The target is an AP2-like integrase N-terminal domain-containing protein from Sulfobacillus, possibly a single domain of it. The binder is an antibody Fv, numbered sequentially along each chain.

Target sequence: MSKRPKDPYAVEPRKLDSGRWKGRVVRYDPDTGKRREMTQTFDTKKDAKNWAEKEAAQYREDPQRTPLAKKR

Starting antibody: VH: QVQLVQSGAEVKKPGASVKVSCKASGYTFTSHRLNWVRQAPGQGLEWMGEINPEFGVTYYDEKFQGRVTMTRDTSISTAYMELSRLRSDDTAVYYCARLSFTGKRGLDYWGQGTTVTVSS VL: DIQMTQSPSFLSASVGDRVTITCRASQSVYNYLAWYQQKPEKAPKRLIYKASNLQSGVPSRFSGSGSGTEFTLTISSLQPEDFATYYCQQNRFFPSTFGQGTKLEIK

A model of the two together, with the target as the first chain:
């Protein structure tokens, strides 16, 4: 059987110039192995970190779950 | 017993906005994502978007981007879908539906639907 | 976007018949395919999740099969309450998409 994709992981949130926080999650496309980073902006570092950790955990449990589609 | 109860029918004029509510009960509201799906008269099901109620994170179908806003109020276990700049072809029944846990996917419980009529 | 094409769009059958509805995806959705039943003026009801898993409370005469791009819903012995419209839905990619539906009518 083929190996599973590399494990997804949360990246430490990045503070934006606006003072808000960018939550960051890395996952690997289950078909191509290509690295994908997904981001979301939050008012607090805590929410950005919690979101990223929960997203990474969900991808770890279901590596073939629906990825976020990029617009354009 | 899981239940999704939606707000009542709406009649709107073109150019107006509508906001449909969906109150959840029988489960932990933030533990499942919610989807919005609509159905025009005599037509099939059309997926509109998804909200993660824990964080308020949304994803919309490109067809509705710029016109749809999905929100929630976790204190009353209620999700909302607002559609702006209504046109006659937005006439449809609008459903909220709960996404199963990650491993199953798909929409396991549905609201009763909200009829929105946009008269020209 | 992933196109989901059902066939047939309309099906006429008698009580007791074996009925097969197919759903084709424009690219692989693995087994992330659900089937729904919808009766007039009612919300859809999920019958099958992950291509072949029967939803709790759904009669065993319903079954699903397939993976990748080709999927089948089968009703082994049609009952009067099975006359409805059936939809497939892929849940691999955003936006999630439904097939156009199959209306199953009494002959």
């Amino acid at each position: 059987m083929s190996k599973r994709p590399k494990d997804p992981y949360a990246v430490e949130p990045r503070k934006l110039d606006s003072g808000r926080w960018k939550g960051r999650v890395v996952r690997y496309d289950p078909d191509t192995g290509k690295r994908r980073e997904m981001t979301q902006t939050f008012d607090t570092k805590k929410d950005a970190k919690n979101w990223a950790e929960k997203e990474a955990a969900q991808y770890r449990e279901d590596p073939q779950r629906t990825p976020l589609a990029k617009k354009r | 017993q899981v239940q999704l109860v939606q707000s009542g029918a709406e009649v709107k004029k073109p150019g107006a906005s509508v906001k449909v509510s969906c109150k959840a009960s029988g489960y932990t509201f933030t533990s499942h994502r919610l989807n919005w799906v609509r159905q025009a008269p005599g037509q099939g099901l059309e997926w509109m978007g998804e909200i993660n109620p824990e964080f308020g994170v949304t994803y919309y179908d490109e067809k509705f981007q710029g016109r749809v806003t999905m929100t929630r109020d976790t204190s009353i276990s209620t999700a909302y879908m607002e559609l702006s700049r209504l046109r006659s072809d937005d006439t449809a029944v609008y459903y909220c539906a709960r996404l199963s846990f990650t491993g199953k996917r798909g929409l396991d419980y549905w609201g009763q639907g909200t009829t929105v009529t946009v008269s020209s | 976007d992933i196109q989901m094409t059902q066939s047939p769009s309309f099906l006429s059958a008698s009580v007791g018949d074996r009925v097969t509805i197919t759903c084709r995806a424009s690219q692989s959705v693995y087994n992330y395919l659900a089937w729904y039943q919808q009766k007039p003026e009612k919300a859809p009801k999920r019958l099958i999740y992950k291509a072949s898993n029967l939803q709790s409370g759904v009669p065993s005469r319903f079954s699903g099969s397939g993976s990748g791009t080709e999927f089948t819903l089968t009703i082994s012995s049609l009952q009067p309450e099975d006359f409805a419209t059936y939809y497939c839905q892929q849940n691999r990619f955003f936006p999630s998409t439904f097939g156009q539906g199959t209306k199953l009518e009494i002959k």

The site spans a target helix bearing W51, K54, E55 and Q58, a strand with Q40 and F42, and loops around D31 and from D62 onward. Every structure, gain and loss described here is a computational estimate, not a measurement. Each mutant is built on and compared with the reference, the best design so far, and its swaps carry forward only if it becomes the reference.

## Mutant 1

The swap is light-chain R92N. The arginine forms a salt bridge with target D31, and its backbone hydrogen-bonds to that of target T66. The change is predicted to diminish binding sharply. No reliable pose emerges, but a short, neutral asparagine probably cannot replace the charge pairing.

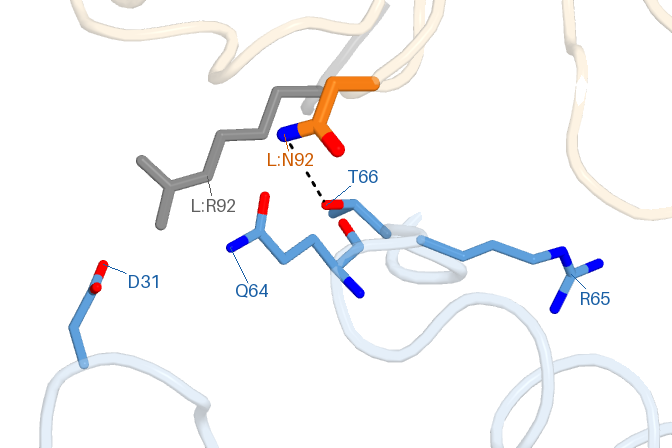
Light-chain R92N, with the old side chain gray, the new one orange, and target D31, Q64, R65 and T66 blue. Dashes in these pictures mark polar contacts in a single prediction; only those that persist from model to model count as bonds in the text.

## Mutant 2

Heavy-chain V57T alters a valine resting on target Q40 and F42, while light-chain F93L replaces a ring lying against target P67. The pair is predicted to be harmful. The new contacts are uncertain, and either the added polarity or the missing ring could be responsible.

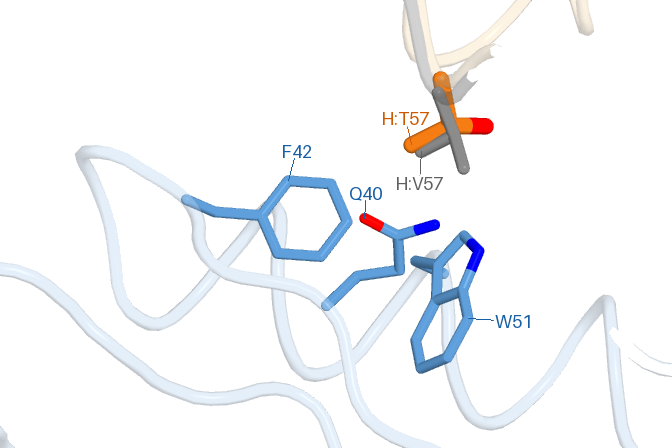
Heavy-chain V57T beside target Q40, F42 and W51.

## Mutant 3

Heavy-chain T102G removes a side chain touching target D62, and light-chain F93Y adds a hydroxyl to the ring on target P67. Together they are predicted to be very harmful. Without a dependable pose, the cause remains open.

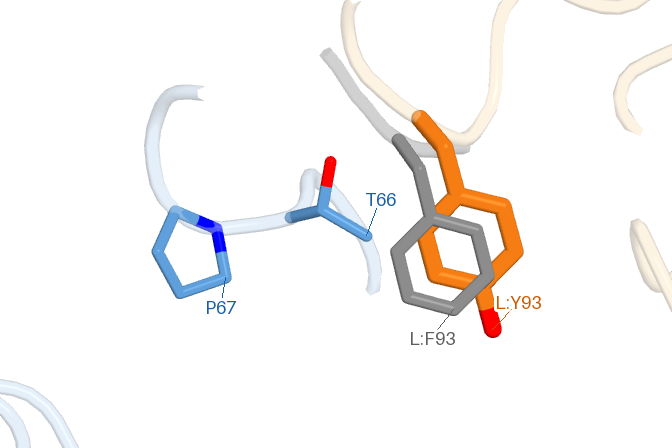
Light-chain F93Y near target T66 and P67.

## Mutant 4

Heavy-chain F55Y modifies a ring nestled among target F42, N50, W51 and K54. Light-chain Y30R replaces a tyrosine that hydrogen-bonds to target D31 and touches Q64. These swaps are predicted to diminish binding greatly. The antibody cannot be placed confidently, and either swap might disturb the packing.

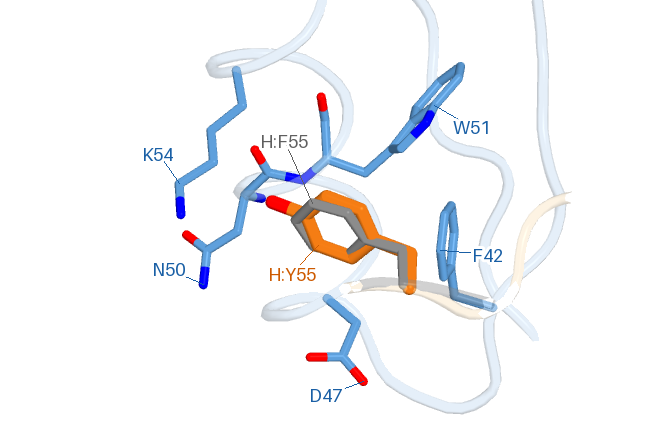
Heavy-chain F55Y, overlaid on the reference pose, with target F42, N50, W51 and K54.

## Mutant 5

Heavy-chain F55R, alone, puts a charge where the ring meets target F42, N50, W51 and K54. It is predicted to be severely harmful. No trustworthy pose results, but this partly aromatic patch likely prefers a flat, nonpolar partner.

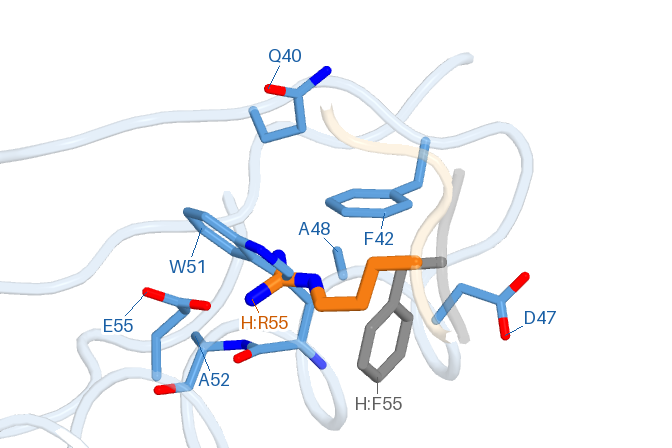
Heavy-chain F55R, overlaid on the reference pose, near target F42, D47, W51 and E55.

## Mutant 6

Heavy-chain E54F replaces a glutamate salt-bridged to target K54, and heavy-chain G103S enlarges a glycine that grazes target D62. The combination is predicted to diminish binding steeply. Its geometry is unresolved. Losing the charge pair is a plausible cause, though the serine may contribute.

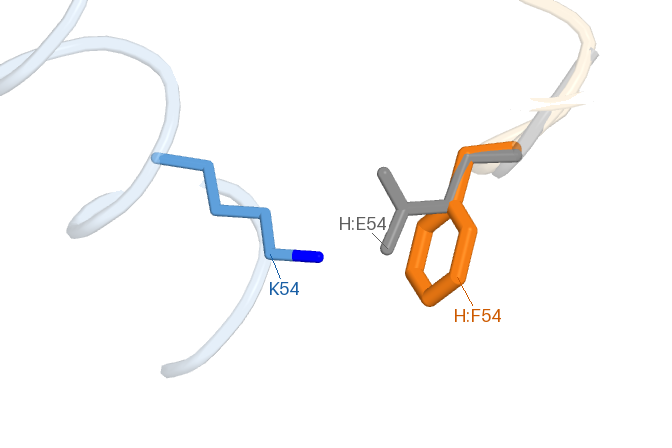
Heavy-chain E54F, overlaid on the reference pose, beside target K54.

## Mutant 7

Heavy-chain R33L removes an arginine that pairs with target E55, hydrogen-bonds to Q58 and sits near the like-charged R65. Heavy-chain F55H changes the ring against target F42 and W51. This mutant is predicted to be very harmful. No clear pose emerges, and both the missing charge and the smaller, more polar ring are suspects.

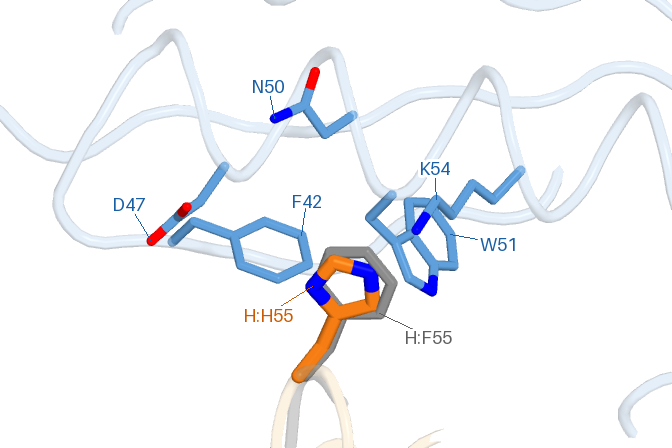
Heavy-chain F55H, overlaid on the reference pose, among target F42, N50, W51 and K54.

## Mutant 8

Heavy-chain K104G removes a lysine with no lasting target contact, and light-chain F93W enlarges the ring on target P67. The pair is predicted to boost binding, and this mutant becomes the reference.

The tryptophan lies against target T66, and the glycine brushes target D62. Heavy-chain Y59 now meets target L68, while the backbones of heavy-chain F101 and G103 hydrogen-bond to target Q58 and D62, respectively. In exchange, heavy-chain R33 loses its bond to target Q58, and heavy-chain R105 gives up its salt bridge to target D62 and its packing against R65. Glycine may let CDR-H3 settle differently, but neither swap can be credited alone.

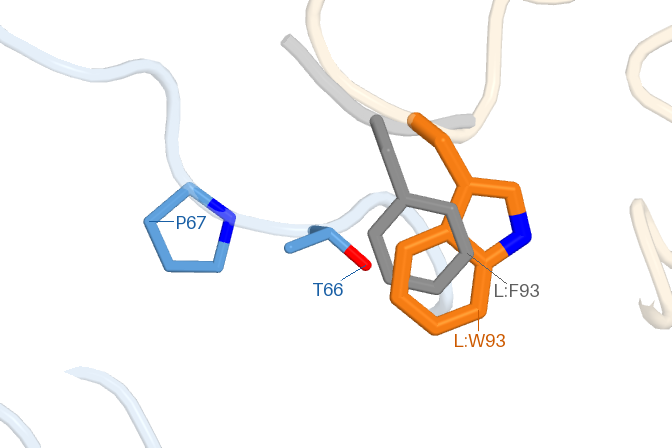
Light-chain F93W beside target T66 and P67.

## Mutant 9

Heavy-chain T102G, now alone, removes a threonine resting against target E61 and D62. It is predicted to be very helpful and joins the reference.

The glycine backbone hydrogen-bonds to target Q58 and R65, and that of heavy-chain G104 to target D62. Heavy-chain F101 trades its hydrogen bond for packing against target A57 and Q58, while light-chain Y30 and N91 each lose a bond, to target D31 and R65 respectively. Shedding the side chain probably lets the loop's backbone approach more closely. This casts suspicion on light-chain F93Y in mutant 3, although the surrounding sequence also differs there.

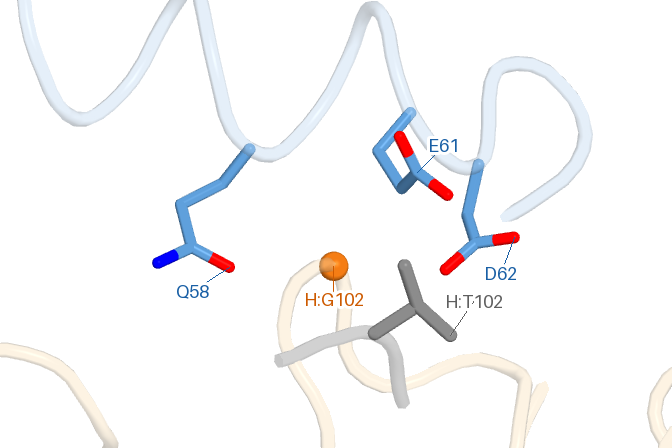
Heavy-chain T102G with target Q58, E61 and D62.

## Mutant 10

Heavy-chain V57I enlarges the valine on target Q40 and F42, and heavy-chain G103Y replaces a glycine whose backbone bonds to target D62. The swaps are predicted to diminish binding. Isoleucine keeps the same partners. Tyrosine contacts target E55, Q58 and R65, but the bond to D62 disappears, as does the one from heavy-chain G102 to target R65. The new contacts may not repay the disturbed backbone bonding.

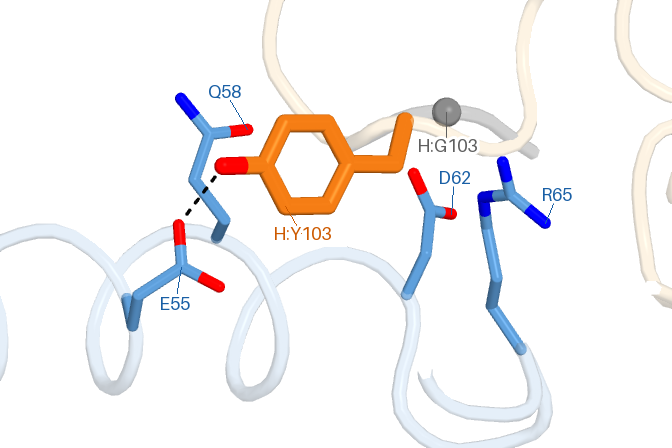
Heavy-chain G103Y among target E55, Q58, D62 and R65.

## Mutant 11

Heavy-chain G102A adds a methyl group where the backbone bonds to target Q58 and R65. Light-chain Y32N replaces a tyrosine that lies across target D62, Q64 and R65 and bonds to the Q64 backbone. The result is predicted to be very harmful. With no reliable pose, loop crowding and lost ring packing are both possible reasons.

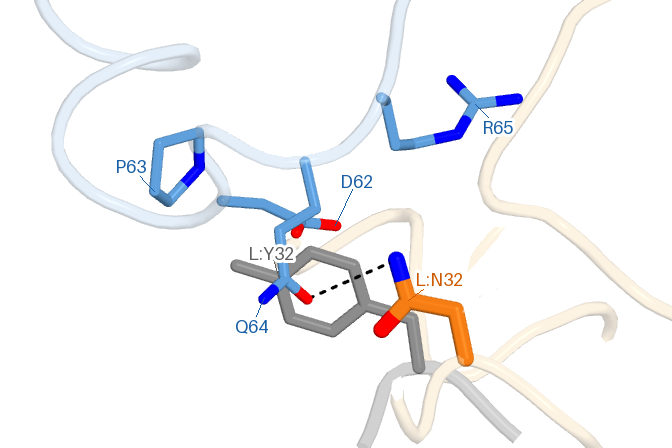
Light-chain Y32N beside target D62, P63, Q64 and R65.

## Mutant 12

Heavy-chain F55Y returns by itself, adding a hydroxyl to the ring among target F42, N50, W51 and K54. It is predicted to diminish binding greatly. The new contacts are unknown, but the patch may lack room or a hydrogen-bond partner for that hydroxyl.

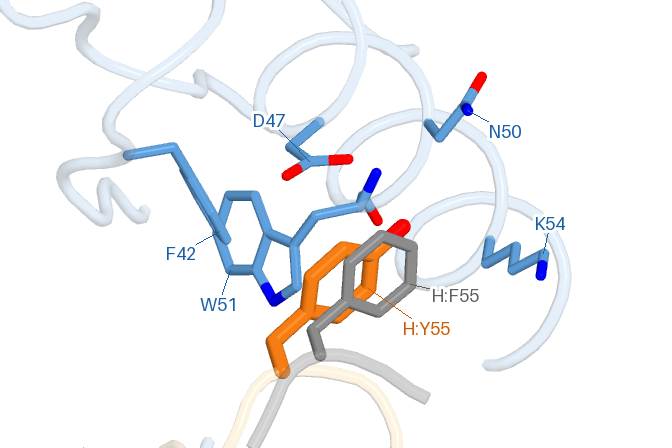
Heavy-chain F55Y with target F42, D47, N50, W51 and K54.

## Mutant 13

Heavy-chain Y59I replaces a ring lying along target L68, A69 and K70, and light-chain Y32K replaces the one across target D62, Q64 and R65. Together they are predicted to be severely harmful. The isoleucine holds no stable contact, and the lysine only skims target Q64. The antibody shifts, gaining some light-chain packing but losing the bonds from heavy-chain G102 and bringing heavy-chain R33 near the like-charged target R65. One or both tyrosines probably steady the pose.

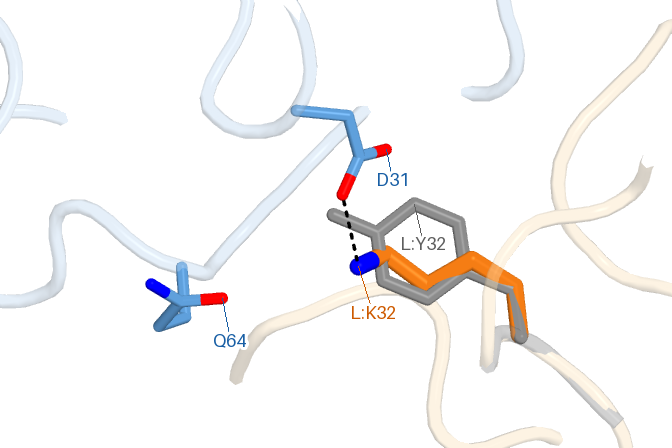
Light-chain Y32K near target D31 and Q64, with the reference antibody overlaid on the new pose.

## Mutant 14

Heavy-chain G103W adds bulk where the backbone bonds to target D62, and light-chain F94V shrinks a side chain touching target L68 and A69. The pair is predicted to diminish binding sharply. Tryptophan keeps the bond and meets target Q58, Y59 and R65, and light-chain Y30 regains its bond to target D31. However, valine no longer reaches target A69, and heavy-chain G102 again loses its bond to target R65. Either loss may outweigh the gains.

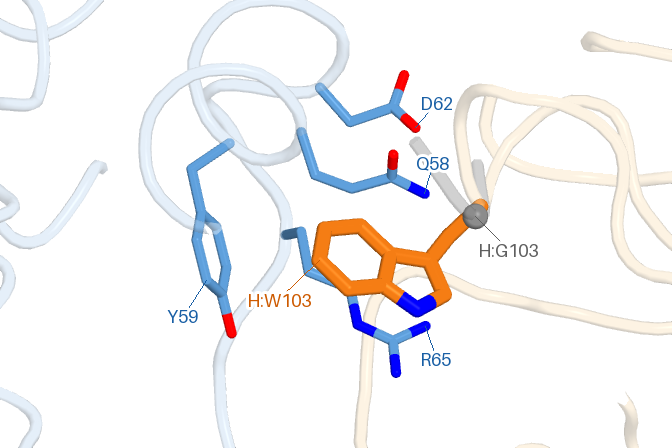
Heavy-chain G103W among target Q58, Y59, D62 and R65.

## Mutant 15

Light-chain Y30L changes a ring against target Q64, and light-chain N91Y enlarges a residue whose backbone bonds to target R65. This combination is predicted to be very harmful. Both contacts survive, and the new tyrosine also leans on R65. Elsewhere, hydrogen bonds reshuffle: some form, while those from heavy-chain G102 to target Q58 and heavy-chain G103 to target D62 break. The contacts do not clearly explain so large a drop.

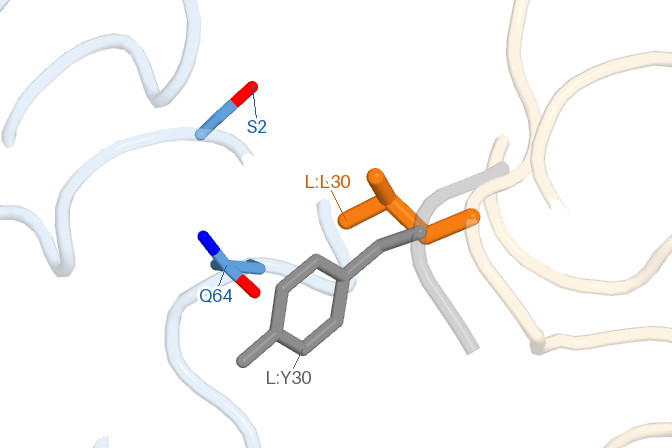
Light-chain Y30L near target S2 and Q64.

## Mutant 16

Heavy-chain R33D reverses the charge of a residue paired with target E55 and resting on Q58. Light-chain N91Y again alters the residue bonded to target R65. The swaps are predicted to diminish binding steeply. No convincing pose emerges. Aspartate may repel target E55, but the light-chain swap could share the blame.

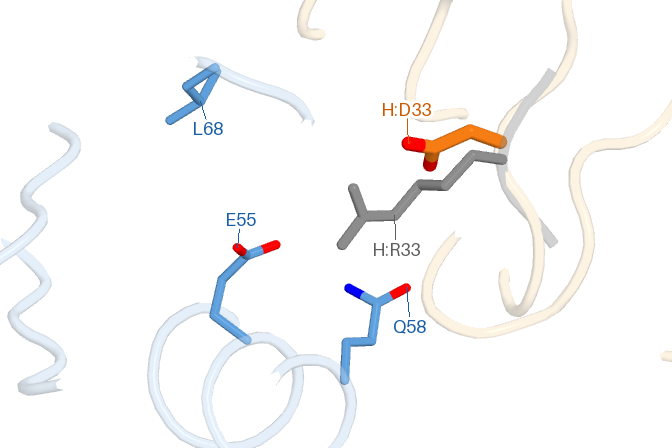
Heavy-chain R33D with target E55, Q58 and L68.

## Mutant 17

Heavy-chain F55Y, at the ring against target F42 and W51, accompanies light-chain Y32R, at the ring across target D62, Q64 and R65. They are predicted to be very harmful. The pose is uncertain, and since F55Y alone fares badly, the arginine's effect cannot be separated.

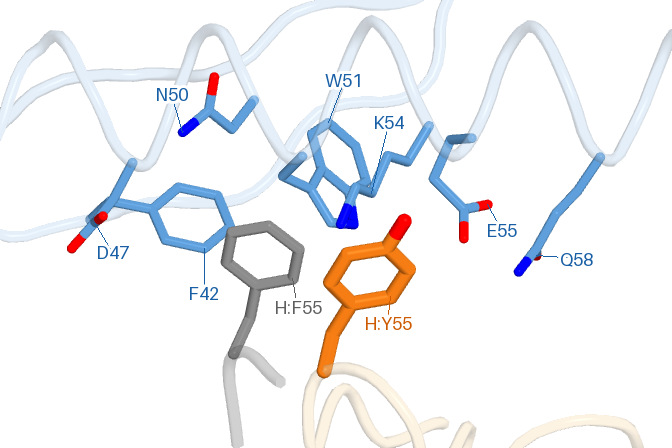
Heavy-chain F55Y near target F42, N50, W51, K54 and Q58.

## What the predictions favor

The best design is mutant 9, carrying heavy-chain T102G and K104G and light-chain F93W. It is predicted to bind far better than the starting antibody, with moderate confidence in its modelled interface.

Final antibody: VH: QVQLVQSGAEVKKPGASVKVSCKASGYTFTSHRLNWVRQAPGQGLEWMGEINPEFGVTYYDEKFQGRVTMTRDTSISTAYMELSRLRSDDTAVYYCARLSFGGGRGLDYWGQGTTVTVSS VL: DIQMTQSPSFLSASVGDRVTITCRASQSVYNYLAWYQQKPEKAPKRLIYKASNLQSGVPSRFSGSGSGTEFTLTISSLQPEDFATYYCQQNRWFPSTFGQGTKLEIK

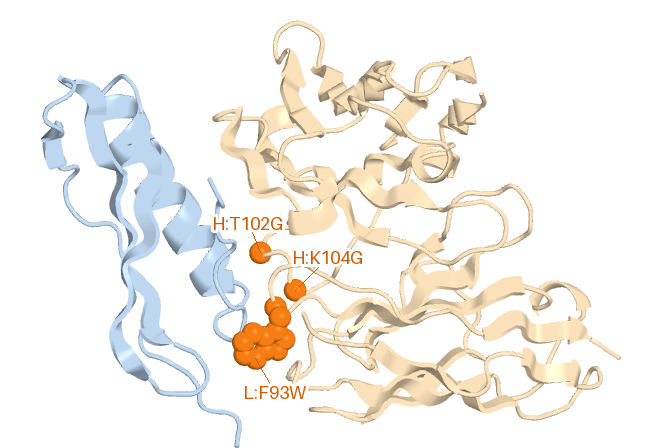
The whole final complex, with the target pale blue, the antibody pale orange, and side chains that differ from the start as orange spheres.

The predictions favor glycines at heavy-chain 102 to 104, offering backbone hydrogen bonds to target Q58, D62 and R65. They also favor phenylalanine at heavy-chain 55, against target F42 and W51, and arginine at light-chain 92, opposite target D31. Single swaps support these choices at heavy-chain 55 and 102 and light-chain 92.

Paired swaps suggest, less firmly, keeping heavy-chain R33 and E54 opposite target E55 and K54, and a small nonpolar residue at heavy-chain 57. They also point to aromatic rings along the target loop from D62 to K70, supplied by heavy-chain Y59 and light-chain Y30, Y32, W93 and F94.

The predictions discourage polar or charged replacements at heavy-chain 55, removal of the salt bridges to target D31, K54 and E55, and bulk within the glycine stretch, even when a larger side chain makes new contacts of its own.